Reading a nanobody interface against an IS110 family transposase

The starting design is a nanobody (VHH) of 115 residues, modelled against strands and an adjoining helix of an IS110 family transposase from Corynebacterium. The target sequence may be just one domain of that protein.

Target: MAYDFVIGMDVGKYFHHACVLDPQGRQVLSKRINQHEGSLRKIFGKFLTSDAEVLVVVDQPNNIGRLTVTVAQAIGADVRYLPGL

Starting design: QVQLQESGGGLVQPGGSLRLSCAASGSDFRLYDYGWYRQPPGKQREWVATILQSGLALYADSVKGRFAISRDNAKNTVYLQMNDLKPEDTAVYYCNAEIDPDESWGQGTQVTVSS

This is the structural model for those sequences.
């Protein structure tokens, strides 16, 4: 598994918490993101450039996590489900 | 509240270089993510580059390999080094500062790439 960035999403009803890790597992970003397609596209798009492999990991892929999964897939990121920590 | 002032814009020939500066004041510089955006004539504002609080630099595909963003915490200044400039780089360039959930913008500096 060779990802340049891993985006961990703690999805919520009104907003999400995104944590981005580099290949060494270091946190390079921690940010709240509104439950809104435009906001999700903005943040994911900065990491998902033509030369980068990105994995989005969600704690809830259905219900409140569906928008996050749908947007991540639409912009070409791989998506995985990780049951809540 | 952080205040931002861009400088360093001007007229340059294709293939040339410019360095833009963004001076920040009024808040602790180290707490923010910074970015550069540009608005070409007749087009919407578009993202160019971001430098995160962590120091990680991220670039739009259109400028990768030609532009470099950096931050100098001692001078409270963000830079955009623009090399190999092309006519399509002509735009008003805006500095942006972000600390969740807040966002601040500079007034912009004009870059014109023309023969």
């Amino acid at each position: 598994m060779a990802y340049d960035f891993v985006i961990g999403m703690d999805v919520g009803k009104y907003f999400h918490h995104a944590c981005v890790l580099d290949p060494q597992g270091r946190q390079v970003l921690s940010k709240r993101i509104n439950q809104h397609e435009g906001s999700l596209r903005k943040i994911f798009g900065k990491f998902l450039t033509s030369d980068a492999e990105v994995l989005v990991v969600v704690d809830q892929p259905n219900n409140i996590g569906r928008l996050t999964v749908t947007v991540a897939q639409a912009i070409g990121a791989d998506v995985r489900y990780l049951p809540g920590l | 509240q952080v205040q931002l002032q861009e400088s360093g814009g001007g007229l340059v020939q294709p293939g040339g270089s410019l360095r833009l500066s963004c001076a920040a004041s009024g808040s602790d510089f180290r707490l923010y993510d910074y970015g550069w955006y540009r608005q070409p004539p007749g087009k919407q504002r578009e993202w160019v580059a971001t430098i995160l609080q962590s120091g990680l630099a991220l670039y739009a595909d259109s400028v990768k390999g030609r532009f470099a963003i950096s931050r100098d915490n001692a001078k409270n200044t963000v830079y955009l080094q623009m090399n190999d400039l092309k006519p399509e780089d002509t735009a008003v360039y805006y500095c942006n500062a972000e600390i969740d959930p807040d966002e601040s913008w500079g007034q912009g500096t004009q870059v014109t790439v023309s023969s």

Nothing here rests on measurement; every structure and every effect on binding is predicted. Residues are numbered sequentially along each chain, not by an antibody scheme.

In the binder's CDR2, L52, L56 and L58 cover a hydrophobic patch formed by target F5, V28, L29 and F47, while S54 hydrogen-bonds to the backbone of target V28. In CDR3, E98 and E103 form salt bridges with target K31 and K42 respectively, and D100 hydrogen-bonds to the backbone of target R32. From the framework, Y37 and W47 meet target K46, and D61 and K64 reach the target loop at S50 and T49.

Each mutant is made from, and compared with, the best design so far, called the baseline.

1. Given D33Y, predicted binding to the target drops sharply. Binder D33, in CDR1, has no steady contact, yet with tyrosine there the nanobody cannot be placed reliably. A large ring may not fit, or the negative charge may matter beside this lysine-rich surface. The starting design remains the baseline.

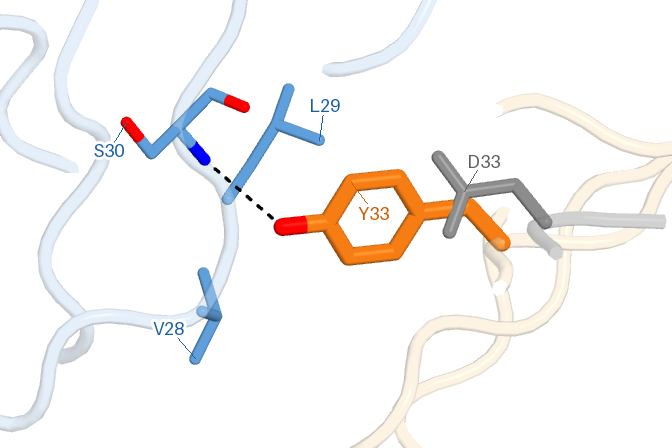
D33Y is shown near target V28, L29 and S30, with the old side chain gray, the new one orange and target residues blue. Here and below, any dashes link polar atoms that lie close in one sampled model; the text counts only contacts that most of the models share.

2. For L52F with E98Q, the model expects binding to fall steeply. In the baseline, L52 rests against target L29 and F47, and E98 pairs with target K31; the mutant has no dependable pose. Phenylalanine adds bulk and glutamine removes a charge, so either could be responsible. Neither is kept.

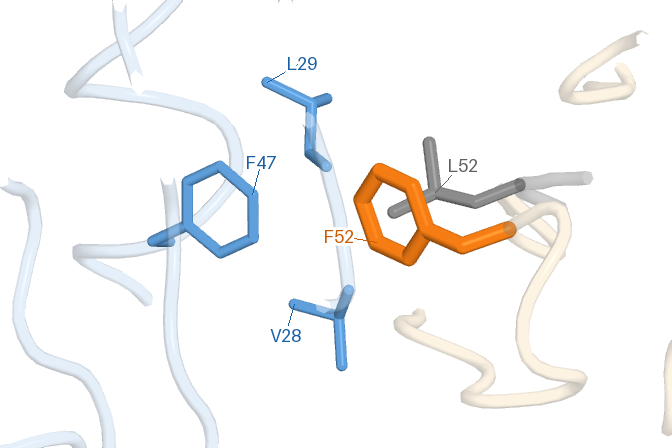
L52F is shown with target V28, L29 and F47.

3. D102S leaves predicted affinity about where the baseline has it. Neither aspartate nor serine at this CDR3 position makes a lasting contact with the target, which suggests that this particular charge is dispensable. With no gain, the baseline keeps D102.

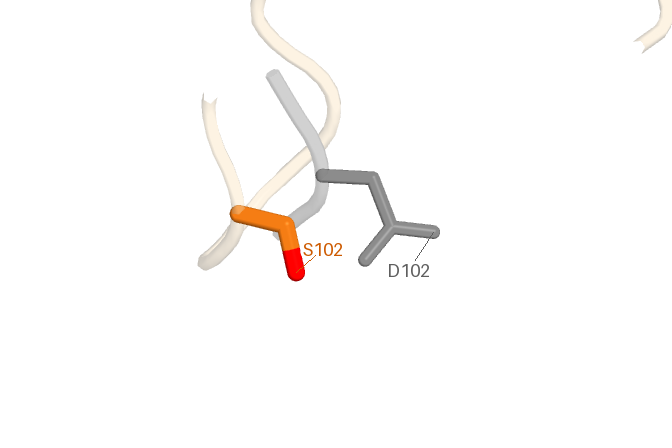
D102S is shown, with no target residue close enough to draw.

4. With S54N and L56I, predicted binding drops far below the baseline. S54 normally bonds to the backbone of target V28, and L56 lies against target F5 and V28. No convincing arrangement emerges for the mutant. A longer polar side chain, or branching nearer the backbone, could upset this close fit, and both mutations are discarded.

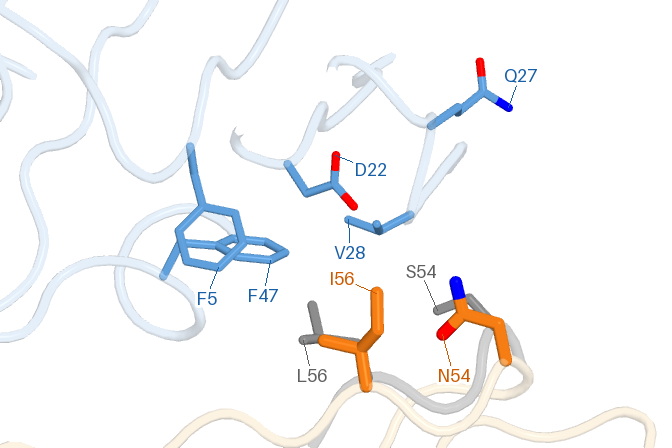
S54N and L56I are shown with target F5, D22, Q27, V28 and F47.

5. For I99L, the model expects binding to hold roughly level. Although its CDR3 neighbours E98 and D100 engage the target, position 99 makes no steady contact as either isoleucine or leucine. The swap apparently changes little that the target encounters, and I99 stays.

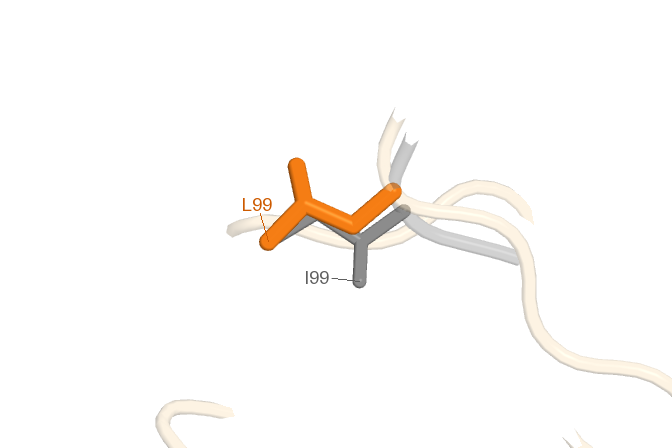
I99L is shown without target residues, as none lies near enough.

6. L52F with L56A leaves predicted affinity greatly diminished. Both leucines sit on the target's hydrophobic patch, L52 at L29 and F47 and L56 at F5 and V28, whereas the mutant's position is uncertain. Enlarging one side chain may crowd the patch and shrinking the other may leave a gap. The baseline is unchanged.

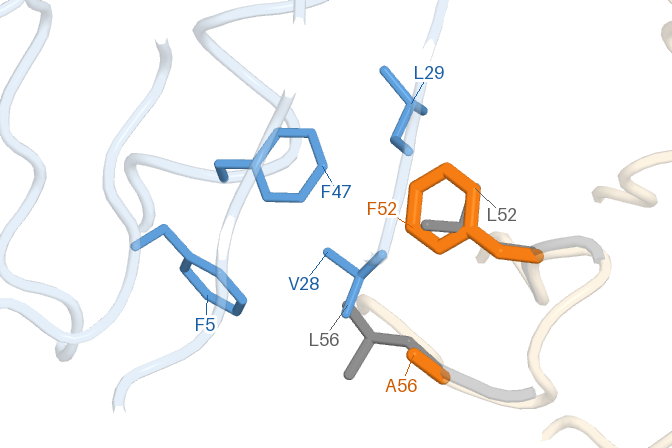
L52F and L56A are laid onto the earlier design's pose, beside target F5, V28, L29 and F47.

7. Given L56D and D100N, computed binding drops heavily, and the pair is set aside. No reliable complex is found. Aspartate at 56 would put a charge against target F5 and V28, where shedding water is costly. Asparagine could in principle keep D100's hydrogen bond to the backbone of target R32, so L56D is the likelier cause, though it is not isolated.

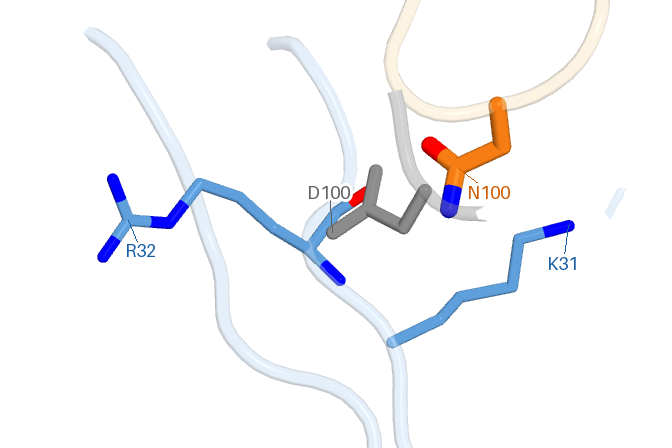
D100N is shown with target K31 and R32.

8. For L58V with D100Q, the model expects binding to fall a long way. L58 spans target F5, K46 and F47, and the shorter valine may not reach them. Glutamine changes both length and charge where D100 meets target R32. The mutant offers no trustworthy pose to separate these ideas, and it is not carried forward.

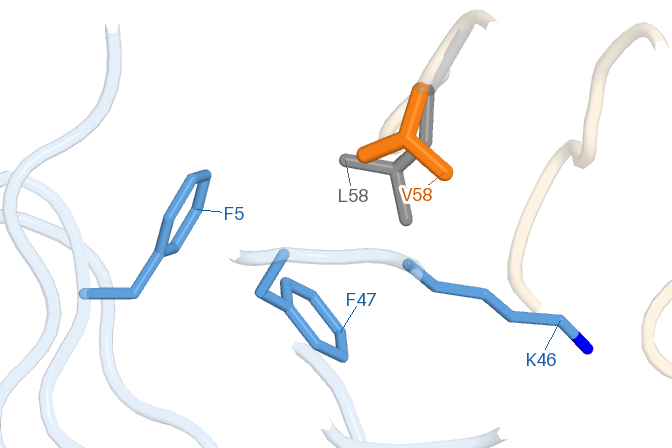
L58V is shown with target F5, K46 and F47.

9. L58K leaves predicted affinity far below that of the baseline. Leucine's packing against target F5, K46 and F47 gives way to an unsettled complex. Lysine probably suits this site poorly, since it brings a positive charge to aromatic rings and next to another lysine. This single mutation shows that position 58 matters in its own right, and L58 stays.

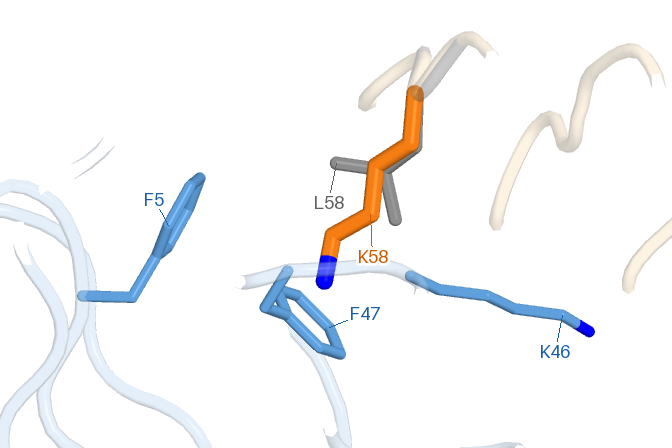
L58K is laid onto the earlier design's pose, beside target F5, K46 and F47.

10. With L52R and S54Y, modelled binding drops severely. Arginine puts a charge where L52 meets target L29 and F47, and tyrosine puts a large ring where the small S54 tucks against target V28. Either could explain why the mutant cannot be positioned with confidence, and neither is adopted.

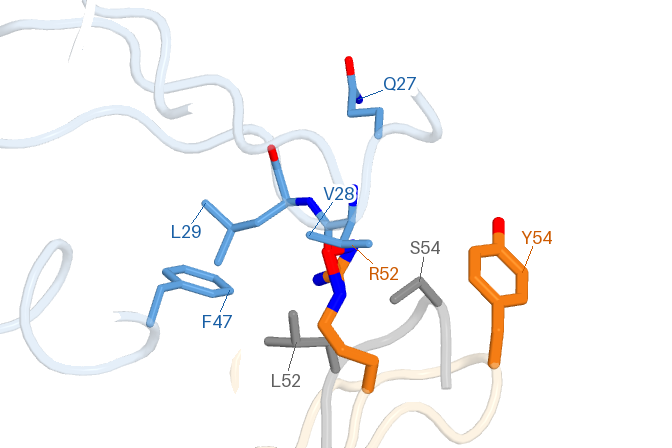
L52R and S54Y are shown with target Q27, V28, L29 and F47.

11. For S54A with L58W, the model expects binding to fall sharply. Alanine lacks the hydroxyl with which serine can bond to the backbone of target V28. Tryptophan is hydrophobic but may be too large for leucine's place among target F5, K46 and F47. No clear binding mode results, and the baseline stands.

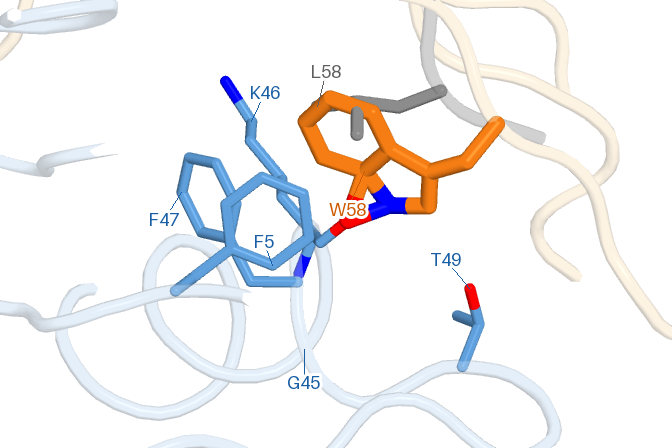
L58W is shown with target F5, G45, K46, F47 and T49.

12. S54N alone leaves predicted affinity greatly reduced. Serine's hydrogen bond and packing at target V28 are replaced by no well-defined pose. Asparagine can also form hydrogen bonds, so size or geometry is the likely problem. S54N is enough to account for the result of mutant 4, leaving the effect of L56I unknown. S54 is retained.

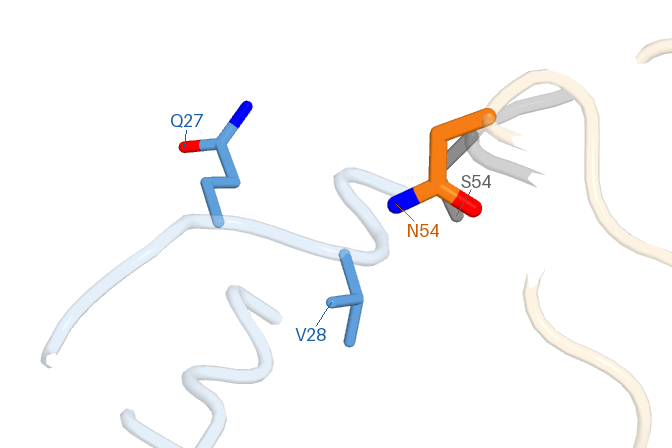
S54N is laid onto the earlier design's pose, beside target Q27 and V28.

13. Given E98D and E103K, predicted binding drops steeply. The baseline glutamates pair with target K31 and K42, while the mutant finds no dependable placement. Aspartate keeps the charge at 98 but shortens its reach, and lysine at 103 could turn attraction into repulsion. Their shares of the loss are unknown, and both glutamates stay.

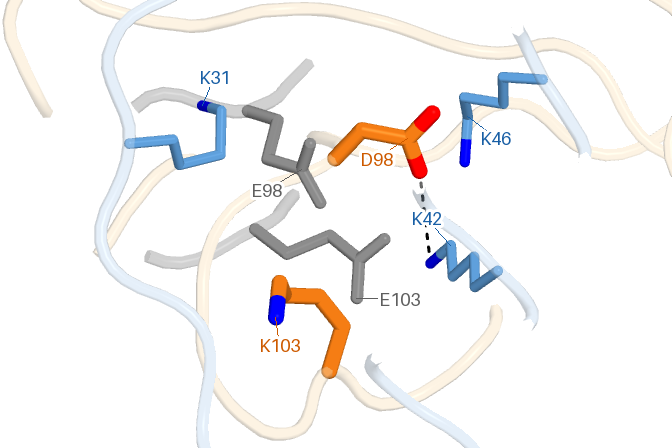
E98D and E103K are shown with target K31, K42 and K46.

14. For D33E with Y59H, the model expects binding to rise. Where D33 has no steady partner, E33 forms salt bridges with target K31 and K46, presumably because its extra methylene brings the charge within reach. Position 59 only grazes target T49 before and after, and binder D61 gains packing against that threonine. The contacts point to D33E, but neither mutation is tested alone. Both enter the new baseline.

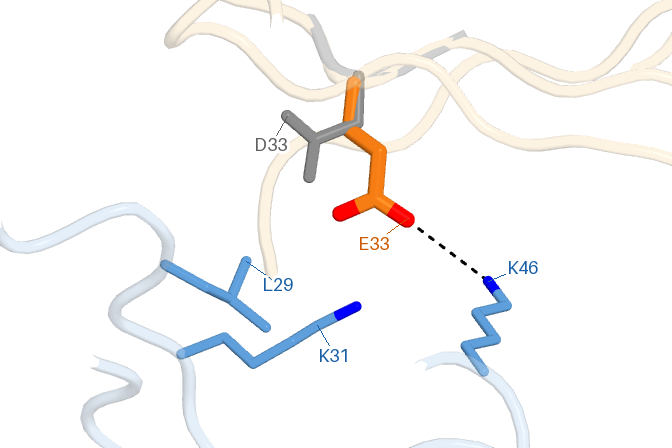
D33E is shown with target L29, K31 and K46.

15. P101I improves predicted affinity over that baseline. Proline only brushes target R32, whereas isoleucine packs against it, plausibly using the nonpolar stretch of the arginine side chain. Binder E98 also gains a salt bridge with target K46, perhaps because removing proline lets CDR3 adjust. P101I is carried forward with D33E and Y59H.

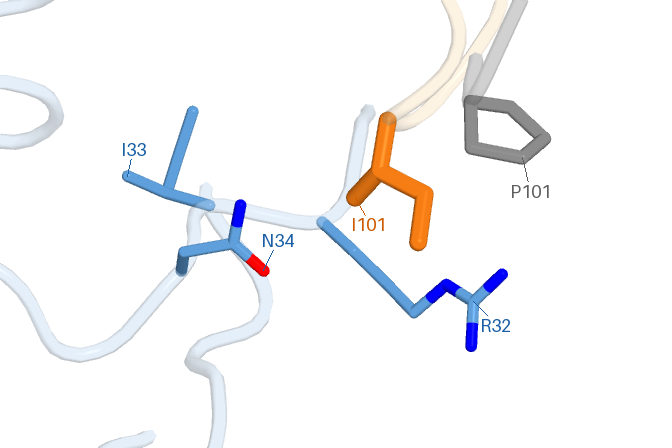
P101I is shown with target R32, I33 and N34.

16. With S54M and L58A, computed binding drops far below the updated baseline. Here S54 makes only glancing contact with target V28, while L58 still rests on target F5, K46 and F47. Methionine may crowd the first site and alanine may leave the second underfilled. The mutant has no reliable pose and is discarded.

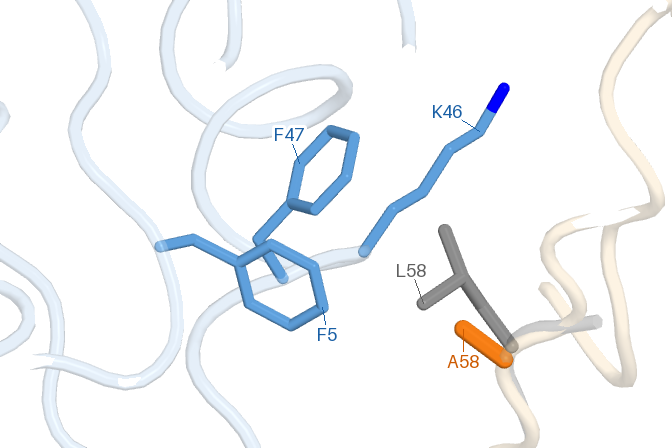
L58A is laid onto the earlier design's pose, beside target F5, K46 and F47.

17. For L52F with I101D, the model expects binding to fall, though less drastically. F52 keeps target L29 and F47 but exchanges V28 for I43. D101 gives up the packing on target R32, lying against target N34 and hydrogen-bonding to it and to S39. Elsewhere, binder T50 bonds to target K46, S54 regains its bond to the backbone of target V28, and L56 reaches target F47, but E98 loses its salt bridge with target K46. The lost contacts may outweigh the new ones, although the contacts alone do not settle this. Neither mutation is kept.

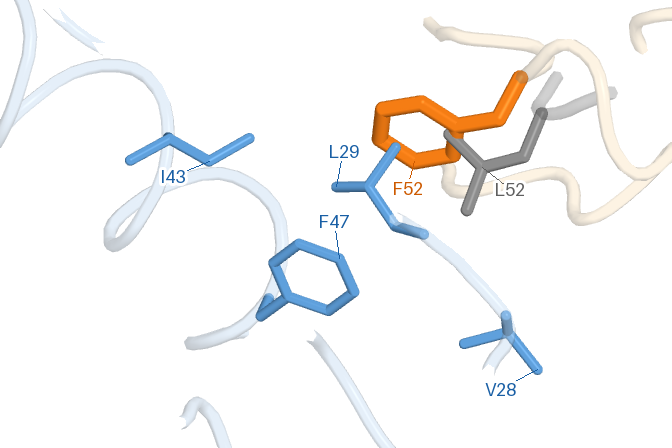
L52F is shown with target V28, L29, I43 and F47.

18. E33Y with L58F leaves predicted affinity greatly diminished, with no secure placement on the target. Tyrosine cannot make E33's salt bridges with target K31 and K46, and it is already damaging alone in mutant 1. Phenylalanine may also fit poorly against target F5, K46 and F47, but its part is not isolated. The baseline is unchanged.

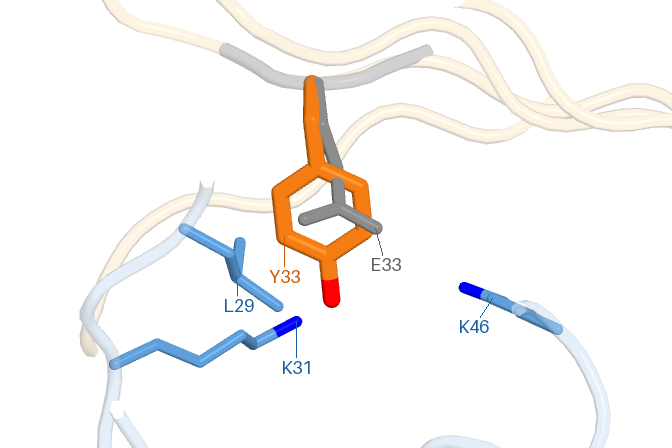
E33Y is laid onto the earlier design's pose, beside target L29, K31 and K46.

The best design overall is mutant 15, which carries D33E, Y59H and P101I. It is predicted to bind far better than the starting design, and its interface is modelled with moderate confidence.

Final design: QVQLQESGGGLVQPGGSLRLSCAASGSDFRLYEYGWYRQPPGKQREWVATILQSGLALHADSVKGRFAISRDNAKNTVYLQMNDLKPEDTAVYYCNAEIDIDESWGQGTQVTVSS

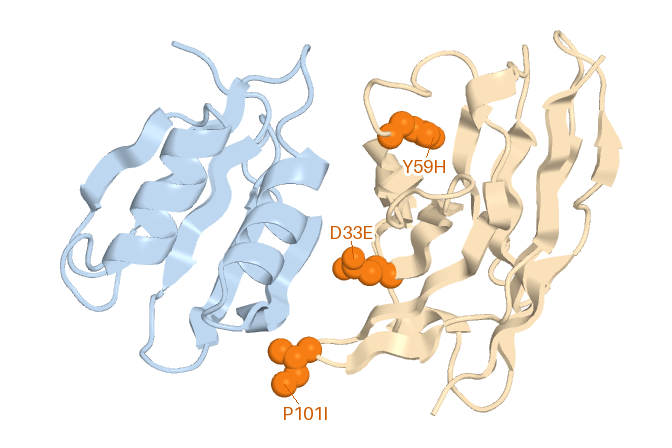
The whole final complex is shown with the target pale blue, the binder pale orange and the side chains changed by D33E, Y59H and P101I as orange spheres.

Against this target, the predictions favor a closely fitted hydrophobic CDR2 beside a set of acidic side chains. Leucines at binder positions 52, 56 and 58 cover target F5, V28, L29 and F47, with a small serine at 54 beside target V28. Every mutant that alters these binder positions fares worse, although only S54N and L58K are tested singly.

Target K31, K42 and K46 call for negative charge with enough reach, supplied by glutamates at binder positions 33, 98 and 103. Target R32 is met by an aspartate at 100, for hydrogen bonding and charge pairing, and by a nonpolar isoleucine at 101. The framework adds W47 against target K46, and D61 and K64 along the target loop from T49 to D51. These framework positions are untested, and D61 sits close to the like charge of target D51.

The predictions tolerate I99L and D102S, which make no steady contact. They argue against charge on the hydrophobic patch, a larger residue at 54 and tyrosine at 33. On the weaker evidence of paired mutations, they also discourage resizing the CDR2 leucines and shortening, neutralizing or reversing the acidic side chains that face the target's lysines.